# Editing a minibinder against A-type ATP synthase subunit F

Target, archaeal A-type ATP synthase subunit F: MDKIAVVGEREVLLGFKLAGVSETFECTAEDADGKMNEALSAEGVGILIVSQDLYKSFSPKTLKRVEASTKPVVVSIPGKTGATAQGEQSIAMMVKRAIGIELKG

Starting binder: SKKLKEIKEEFPFSMYAYRALQGDNIERNIERKIKIKAKKKKGSSSEEVEKKVKKYQKLLDELKDNLKKKLKELLEELEEEEEEESS

The predicted pose of the binder on its target:
Amino acid sequence: MDKIAVVGEREVLLGFKLAGVSETFECTAEDADGKMNEALSAEGVGILIVSQDLYKSFSPKTLKRVEASTKPVVVSIPGKTGATAQGEQSIAMMVKRAIGIELKG
Amino acid sequence: SKKLKEIKEEFPFSMYAYRALQGDNIERNIERKIKIKAKKKKGSSSEEVEKKVKKYQKLLDELKDNLKKKLKELLEELEEEEEEESS
């Protein structure tokens, strides 16, 4: 049975863990190459989600492996640097924006 | 309260995950990779390719739905905790 796994820094992984992703590979730029190769060899992973900002830390050999992989299918997501850094909006307003509920006013 | 603090800490991470999966590029990349694999195998039918694409799209959709549910739960818990603390 195929499943989804995620490779990234702790902050990237937390949201996916809360949504039920059980297989995660926590890394930093320093051990990203090793963790990525571990994730590519994991059993039963169909989709492997990878933080885009880790790609600069991968060796050329790892980058070739990622590009060639068809199980898992590797997809990238924006890195945490694209996260919402605005600290003045209420959490409720940010949730409503994220799920498409417009705010009056 | 401790519960309210935990809700506020979880929200940014859940929102990031949900928004990160909203791009059409992820679904197109999955389809592309599956079709490349089918070409390399030779003899894969278009029906087999379509079934695999749909299978992986369904996995992704389930994750998106779980993230959306989690965000709704966090919003409800936040509203409940704020009412209790203000009463």

Every structure and outcome here comes from computational prediction, with nothing measured at the bench.

## 1. Variant I26V, N29Q, L59M

Applied to the starting binder, I26V, N29Q and L59M are predicted to favor binding. This variant becomes the template, the best design so far and the base for further edits. In binder helix 2, V26 keeps the contact with target V75, while the longer Q29 settles against V75 and hydrogen-bonds to the target's S76 backbone. In helix 3, flexible M59 retains target D2 and I4 and adds K3 and I47. Extra reach plausibly helps, though no edit is tested alone.

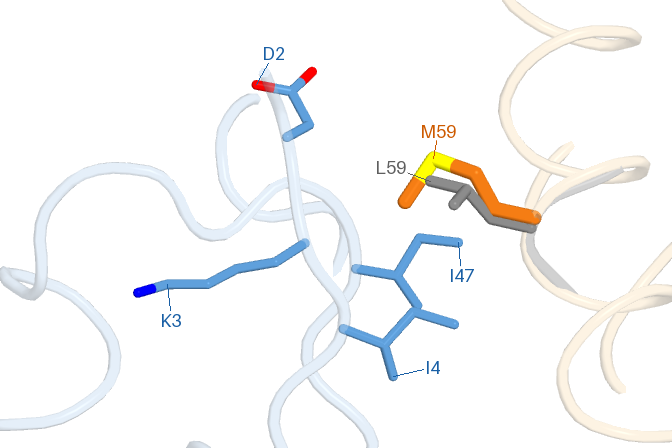
L59M beside target D2, K3, I4 and I47, with the old side chain gray, the new one orange and target residues blue. Each close-up shows one of several predicted models, with close polar atoms joined by dashes; the text follows the consensus of the predictions, so the two can differ.

## 2. Variant R19K, Q29I, L67M

The R19K, Q29I, L67M variant is predicted to bind less avidly than the template and is dropped. Binder M67 adds target F16 to its A19 contact, and binder K19 only grazes target Q86. Isoleucine at binder position 29 cannot make glutamine's hydrogen bond to target S76 and loosens against V75, which may outweigh those gains.

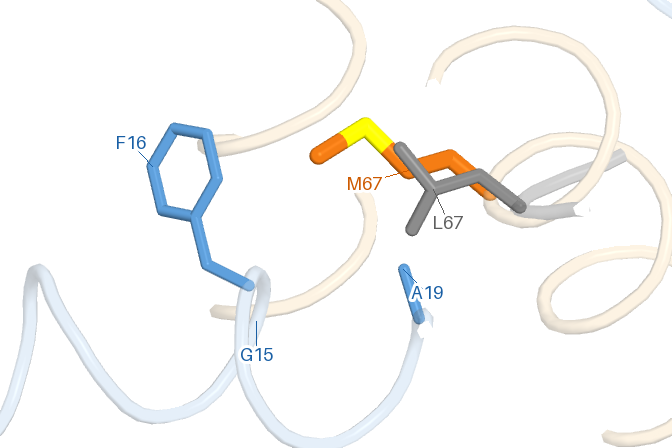
L67M beside target G15, F16 and A19.

## 3. Variant L63G, L78M

Edits: L63G and L78M. Predicted verdict: strongly destabilizing for binding, so the template stands. Binder L63 rests on target I4, F16 and V21, and glycine abandons this hydrophobic patch while possibly weakening helix 3. Binder position 78 has no lasting contact before or after, making L63G the likelier cause.

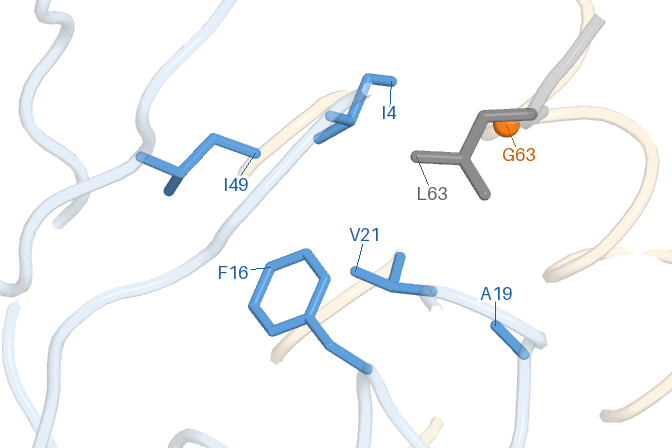
L63G beside target I4, F16, A19, V21 and I49.

## 4. Variant L21W, L78R

The binder bearing L21W and L78R is predicted to stick less well than the template and is set aside. In helix 1, W21 keeps target F16 and reaches I49, while binder position 78 stays off the target. The contacts do not explain the decline, though tryptophan may be too bulky here.

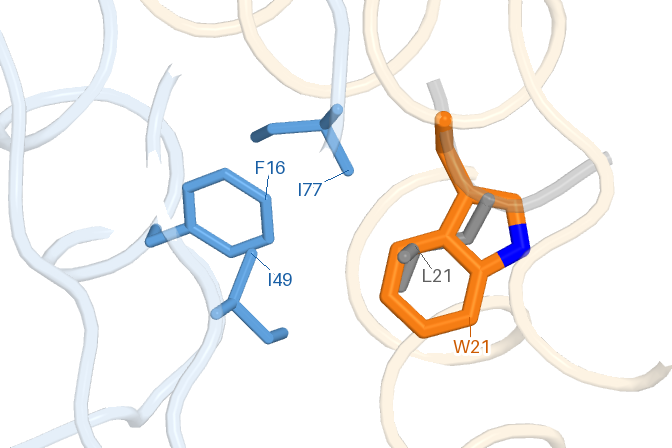
L21W among target F16, I49 and I77.

## 5. Variant E10R, I34R

Applied to the template, E10R and I34R strongly disfavor predicted binding, and neither is kept. Binder position 10 still touches target L18 despite its reversed charge. In helix 2, R34 gives up isoleucine's contact with target V73, suggesting that a charged side chain suits this nonpolar strand residue poorly.

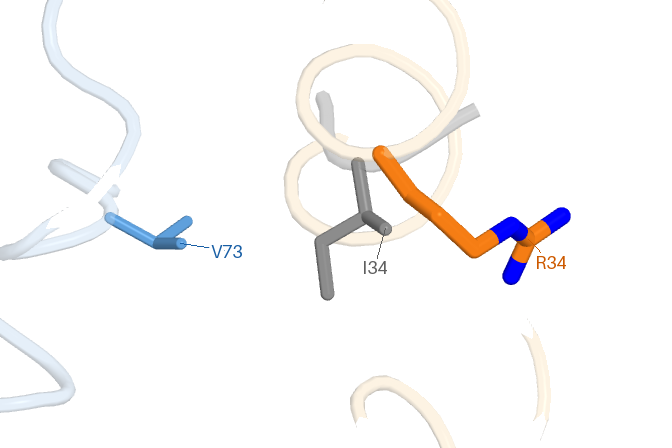
I34R beside target V73.

## 6. Variant F13A, N25H

The F13A, N25H variant is expected to bind more avidly than the template and replaces it. Binder A13 keeps target L14 but lets go of E11, and binder H25 brushes target S76 as asparagine did. Elsewhere, binder F11, I30 and L60 gain contacts with target M94, V75 and I47, respectively. Removing the bulky ring may let the helices seat better, although H25 could also contribute.

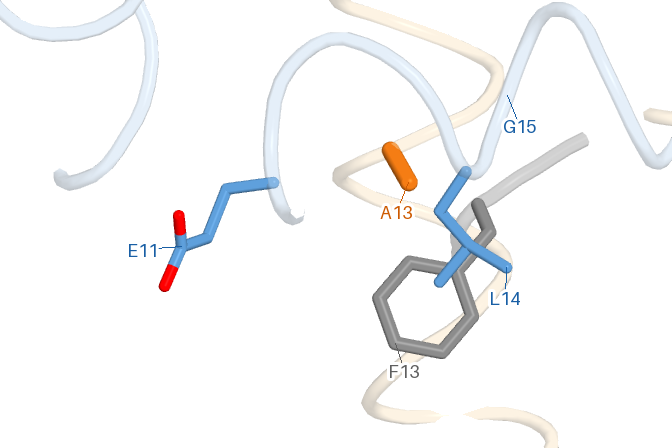
F13A beside target E11, L14 and G15.

## 7. Variant K8L, Y56S

For K8L with Y56S, the computed verdict is neutral for binding, and the template is unchanged. Binder Y56 hydrogen-bonds to target D2 and lies against G46, I47 and V73, whereas serine only skims I47. Binder L8 gains nonpolar contact with target I91 and M94. Either the effects cancel or neither matters much.

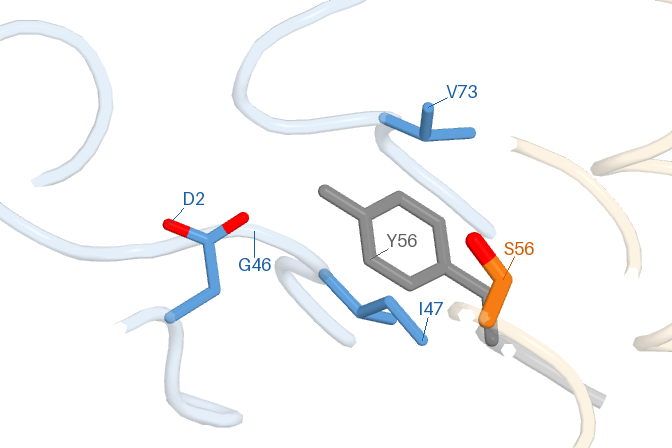
Y56S beside target D2, G46, I47 and V73.

## 8. Variant Y16R, Y56M

With Y16R and Y56M, the binder is modelled as sticking worse than the template, and both edits are dropped. Binder Y16 spans target V12 and I77 through K80, hydrogen-bonding to the P78 backbone. Arginine bonds instead to the target's G79 and T81 backbone and leaves V12 and I77. Binder M56 retains only target I47. The binder shifts and helix 1 loses contacts with target L14, G15 and L18, which may account for the decline.

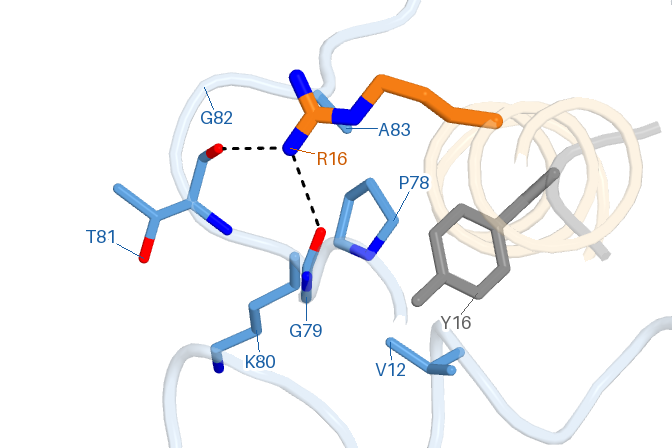
Y16R near target V12 and the stretch from P78 to A83.

## 9. Variant A17V, A20Y, M59S

Together, A17V, A20Y and M59S are predicted to disfavor binding sharply, so the template stays. Binder S59 barely reaches target I4, surrendering methionine's hold on D2, K3 and I47. In helix 1, V17 loses target G15 and the larger Y20 adds target P78. Lost packing at 59 and crowding at the former alanines are both plausible causes.

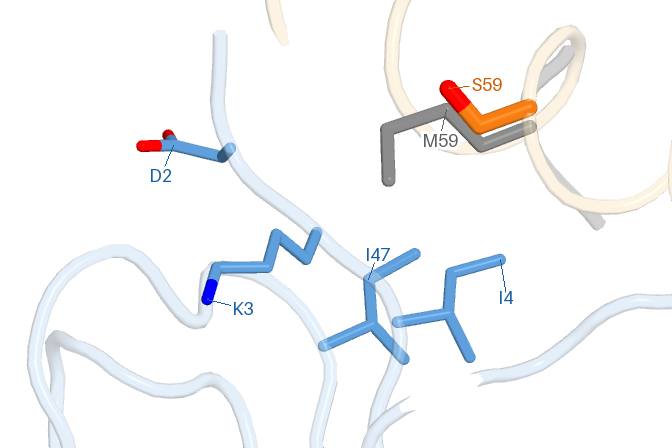
M59S beside target D2, K3, I4 and I47.

## 10. Variant Y16Q, R19D

The Y16Q, R19D variant is expected to bind about as well as the template and is not adopted. Binder Q16 trades tyrosine's packing and hydrogen bond for glancing contact with target E11, G79 and K80, while binder D19 loses a faint touch on target Q86. The tyrosine seems less important than its broad footprint suggests.

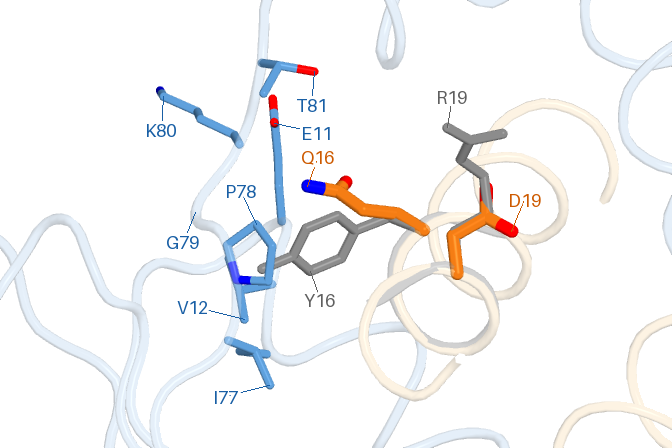
Y16Q and R19D near target E11, V12 and I77 through T81.

## 11. Variant E9K, F11M

Edits: E9K and F11M. Predicted verdict: neutral for binding, with neither carried forward. Binder position 9 touches target L14 with either charge. Binder M11 meets target I91 and V95 where phenylalanine met M94, apparently an even exchange of hydrophobic contacts along the same helix.

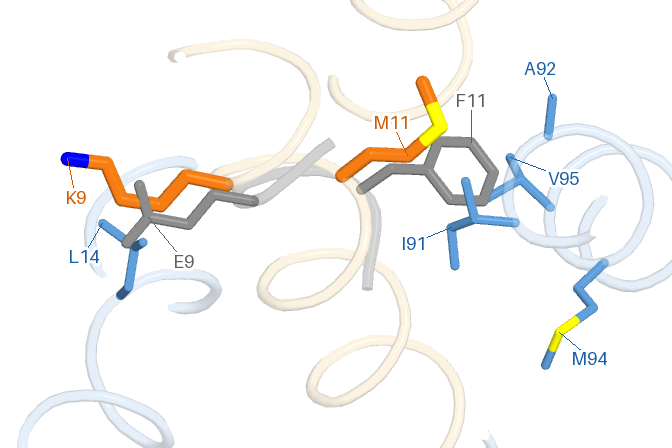
F11M and E9K near target L14, I91, M94 and V95.

## 12. Variant F11E, Y16L

The binder bearing F11E and Y16L is predicted to stick about as well as the template, which is retained. Binder E11 loses target M94. Binder L16 touches target E11, V12 and K80 but lacks the hydrogen bond to P78. The binder repositions, bringing its H25 onto target I77 and its L67 onto target F16, which may compensate for the missing rings.

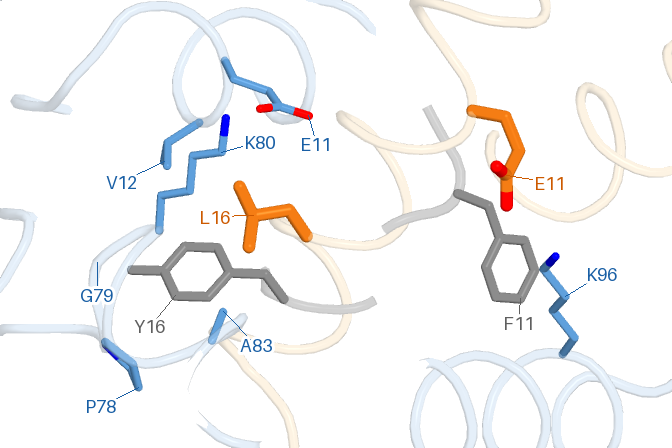
Y16L and F11E with target E11, V12, P78 through K80, A83 and K96.

## 13. Variant Y16F, K37R

Applied to the template, Y16F and K37R are computed to be binding-neutral and are not kept. Binder F16 preserves most of the ring's packing but has no hydroxyl to bond with target P78. Binder R37 gains a hydrogen bond to the target's T70 backbone and a contact with K71. These polar changes appear minor or offsetting.

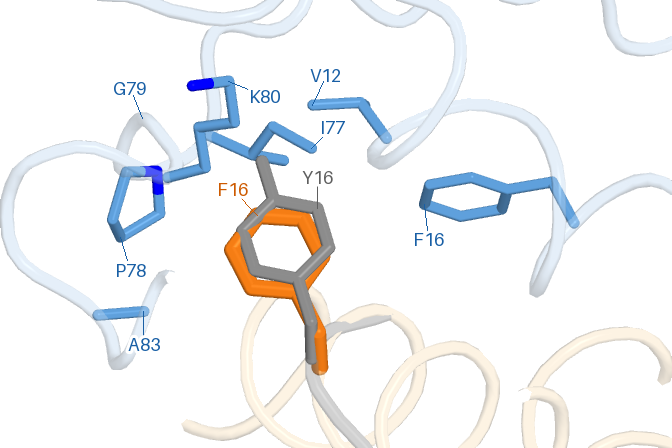
Y16F beside target V12, F16, I77 through K80 and A83.

## 14. Variant K8D, K33M, L78E

The K8D, K33M, L78E variant is predicted to bind less avidly than the template and is dropped. Binder M33 still lies on target V73 but lacks lysine's amino group, which hydrogen-bonds to the V74 backbone. The binder's acidic D8 and E78 lose light contacts with target I91 and V95, respectively. Both the missing bond and acids near a hydrophobic helix could contribute.

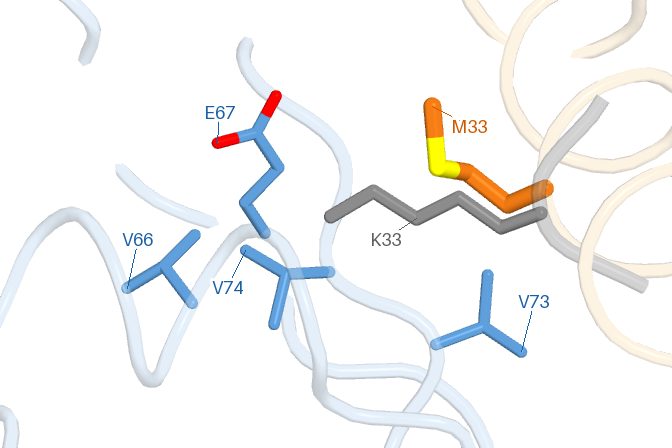
K33M beside target V66, E67, V73 and V74.

## 15. Variant D24G, Y56L

For D24G with Y56L, the predicted verdict is stabilizing for binding, and this variant becomes the template. Binder L56 keeps target G46, I47 and V73 while losing D2, so nonpolar packing seems sufficient without tyrosine's hydrogen bond. Binder position 24 stays off the target, but glycine may ease this loop into helix 2, where K33 gains target E67 and I34 gains target T70. Either edit could be responsible.

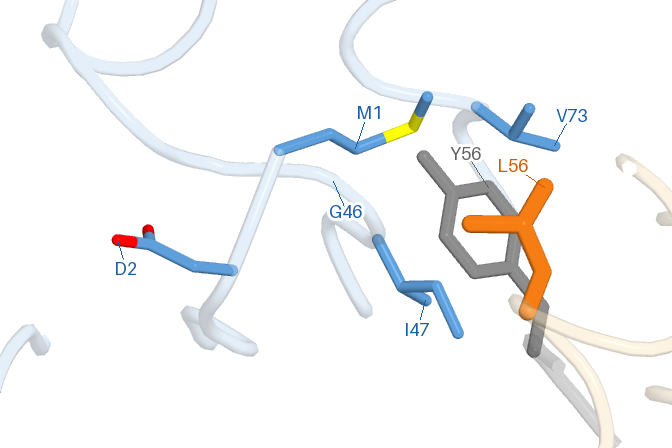
Y56L beside target M1, D2, G46, I47 and V73.

## 16. Variant F11N, I30T, R32K

The binder bearing F11N, I30T and R32K is predicted to stick far worse than the template and is discarded. Binder N11 leaves target M94 and A98 for I91, binder T30 settles on target V73, and binder K32 loses arginine's salt bridge to target E67. Since position 11 tolerates glutamate in variant 12, the helix 2 edits may matter more, though none is isolated.

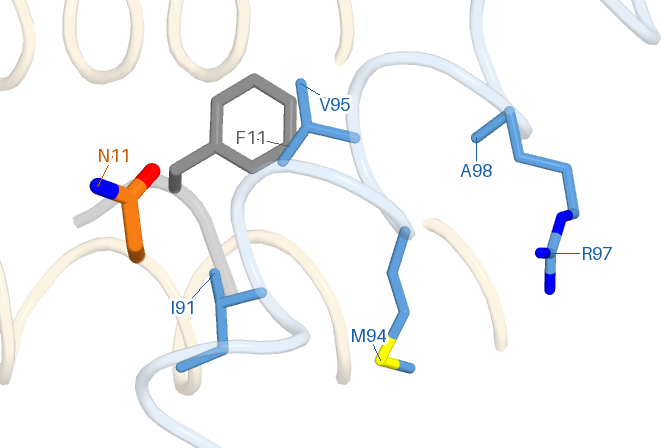
F11N beside target I91, M94, V95, R97 and A98.

## The best design

Variant 15 is the best overall, carrying F13A, D24G, N25H, I26V, N29Q, Y56L and L59M. It is predicted to bind far better than the starting binder, and its interface is modelled with confidence.

Final binder: SKKLKEIKEEFPASMYAYRALQGGHVERQIERKIKIKAKKKKGSSSEEVEKKVKKLQKMLDELKDNLKKKLKELLEELEEEEEEESS

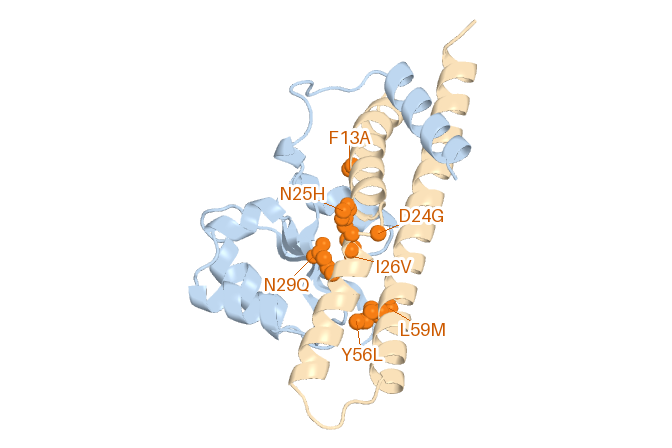
The final complex, with the target pale blue, the binder pale orange and side chains that differ from the start as orange spheres.

## What this target wants

Because every variant combines edits, these preferences are inferences. The predictions favor medium-sized hydrophobic side chains on binder helix 3: L56 against target G46, I47 and V73, M59 across target D2 through I4, and L63 on target I4, F16 and V21.

On binder helix 2, they favor nonpolar I34 against target V73, with long polar side chains nearby. Binder Q29 and K33 donate hydrogen bonds to the target backbone at S76 and V74, and binder R32 pairs with target E67. On helix 1, they favor modest size, with alanine at 13, 17 and 20 and leucine at 21. The binder's F11 and Y16 appear more replaceable.

The predictions argue against shrinking binder positions 59 or 63, charging 34, removing the polar interactions at 29, 32 or 33, and enlarging 17, 20 or 21. Arginine at 16, asparagine at 11 and threonine at 30 also warrant caution, as each appears only in a variant with weaker predicted binding.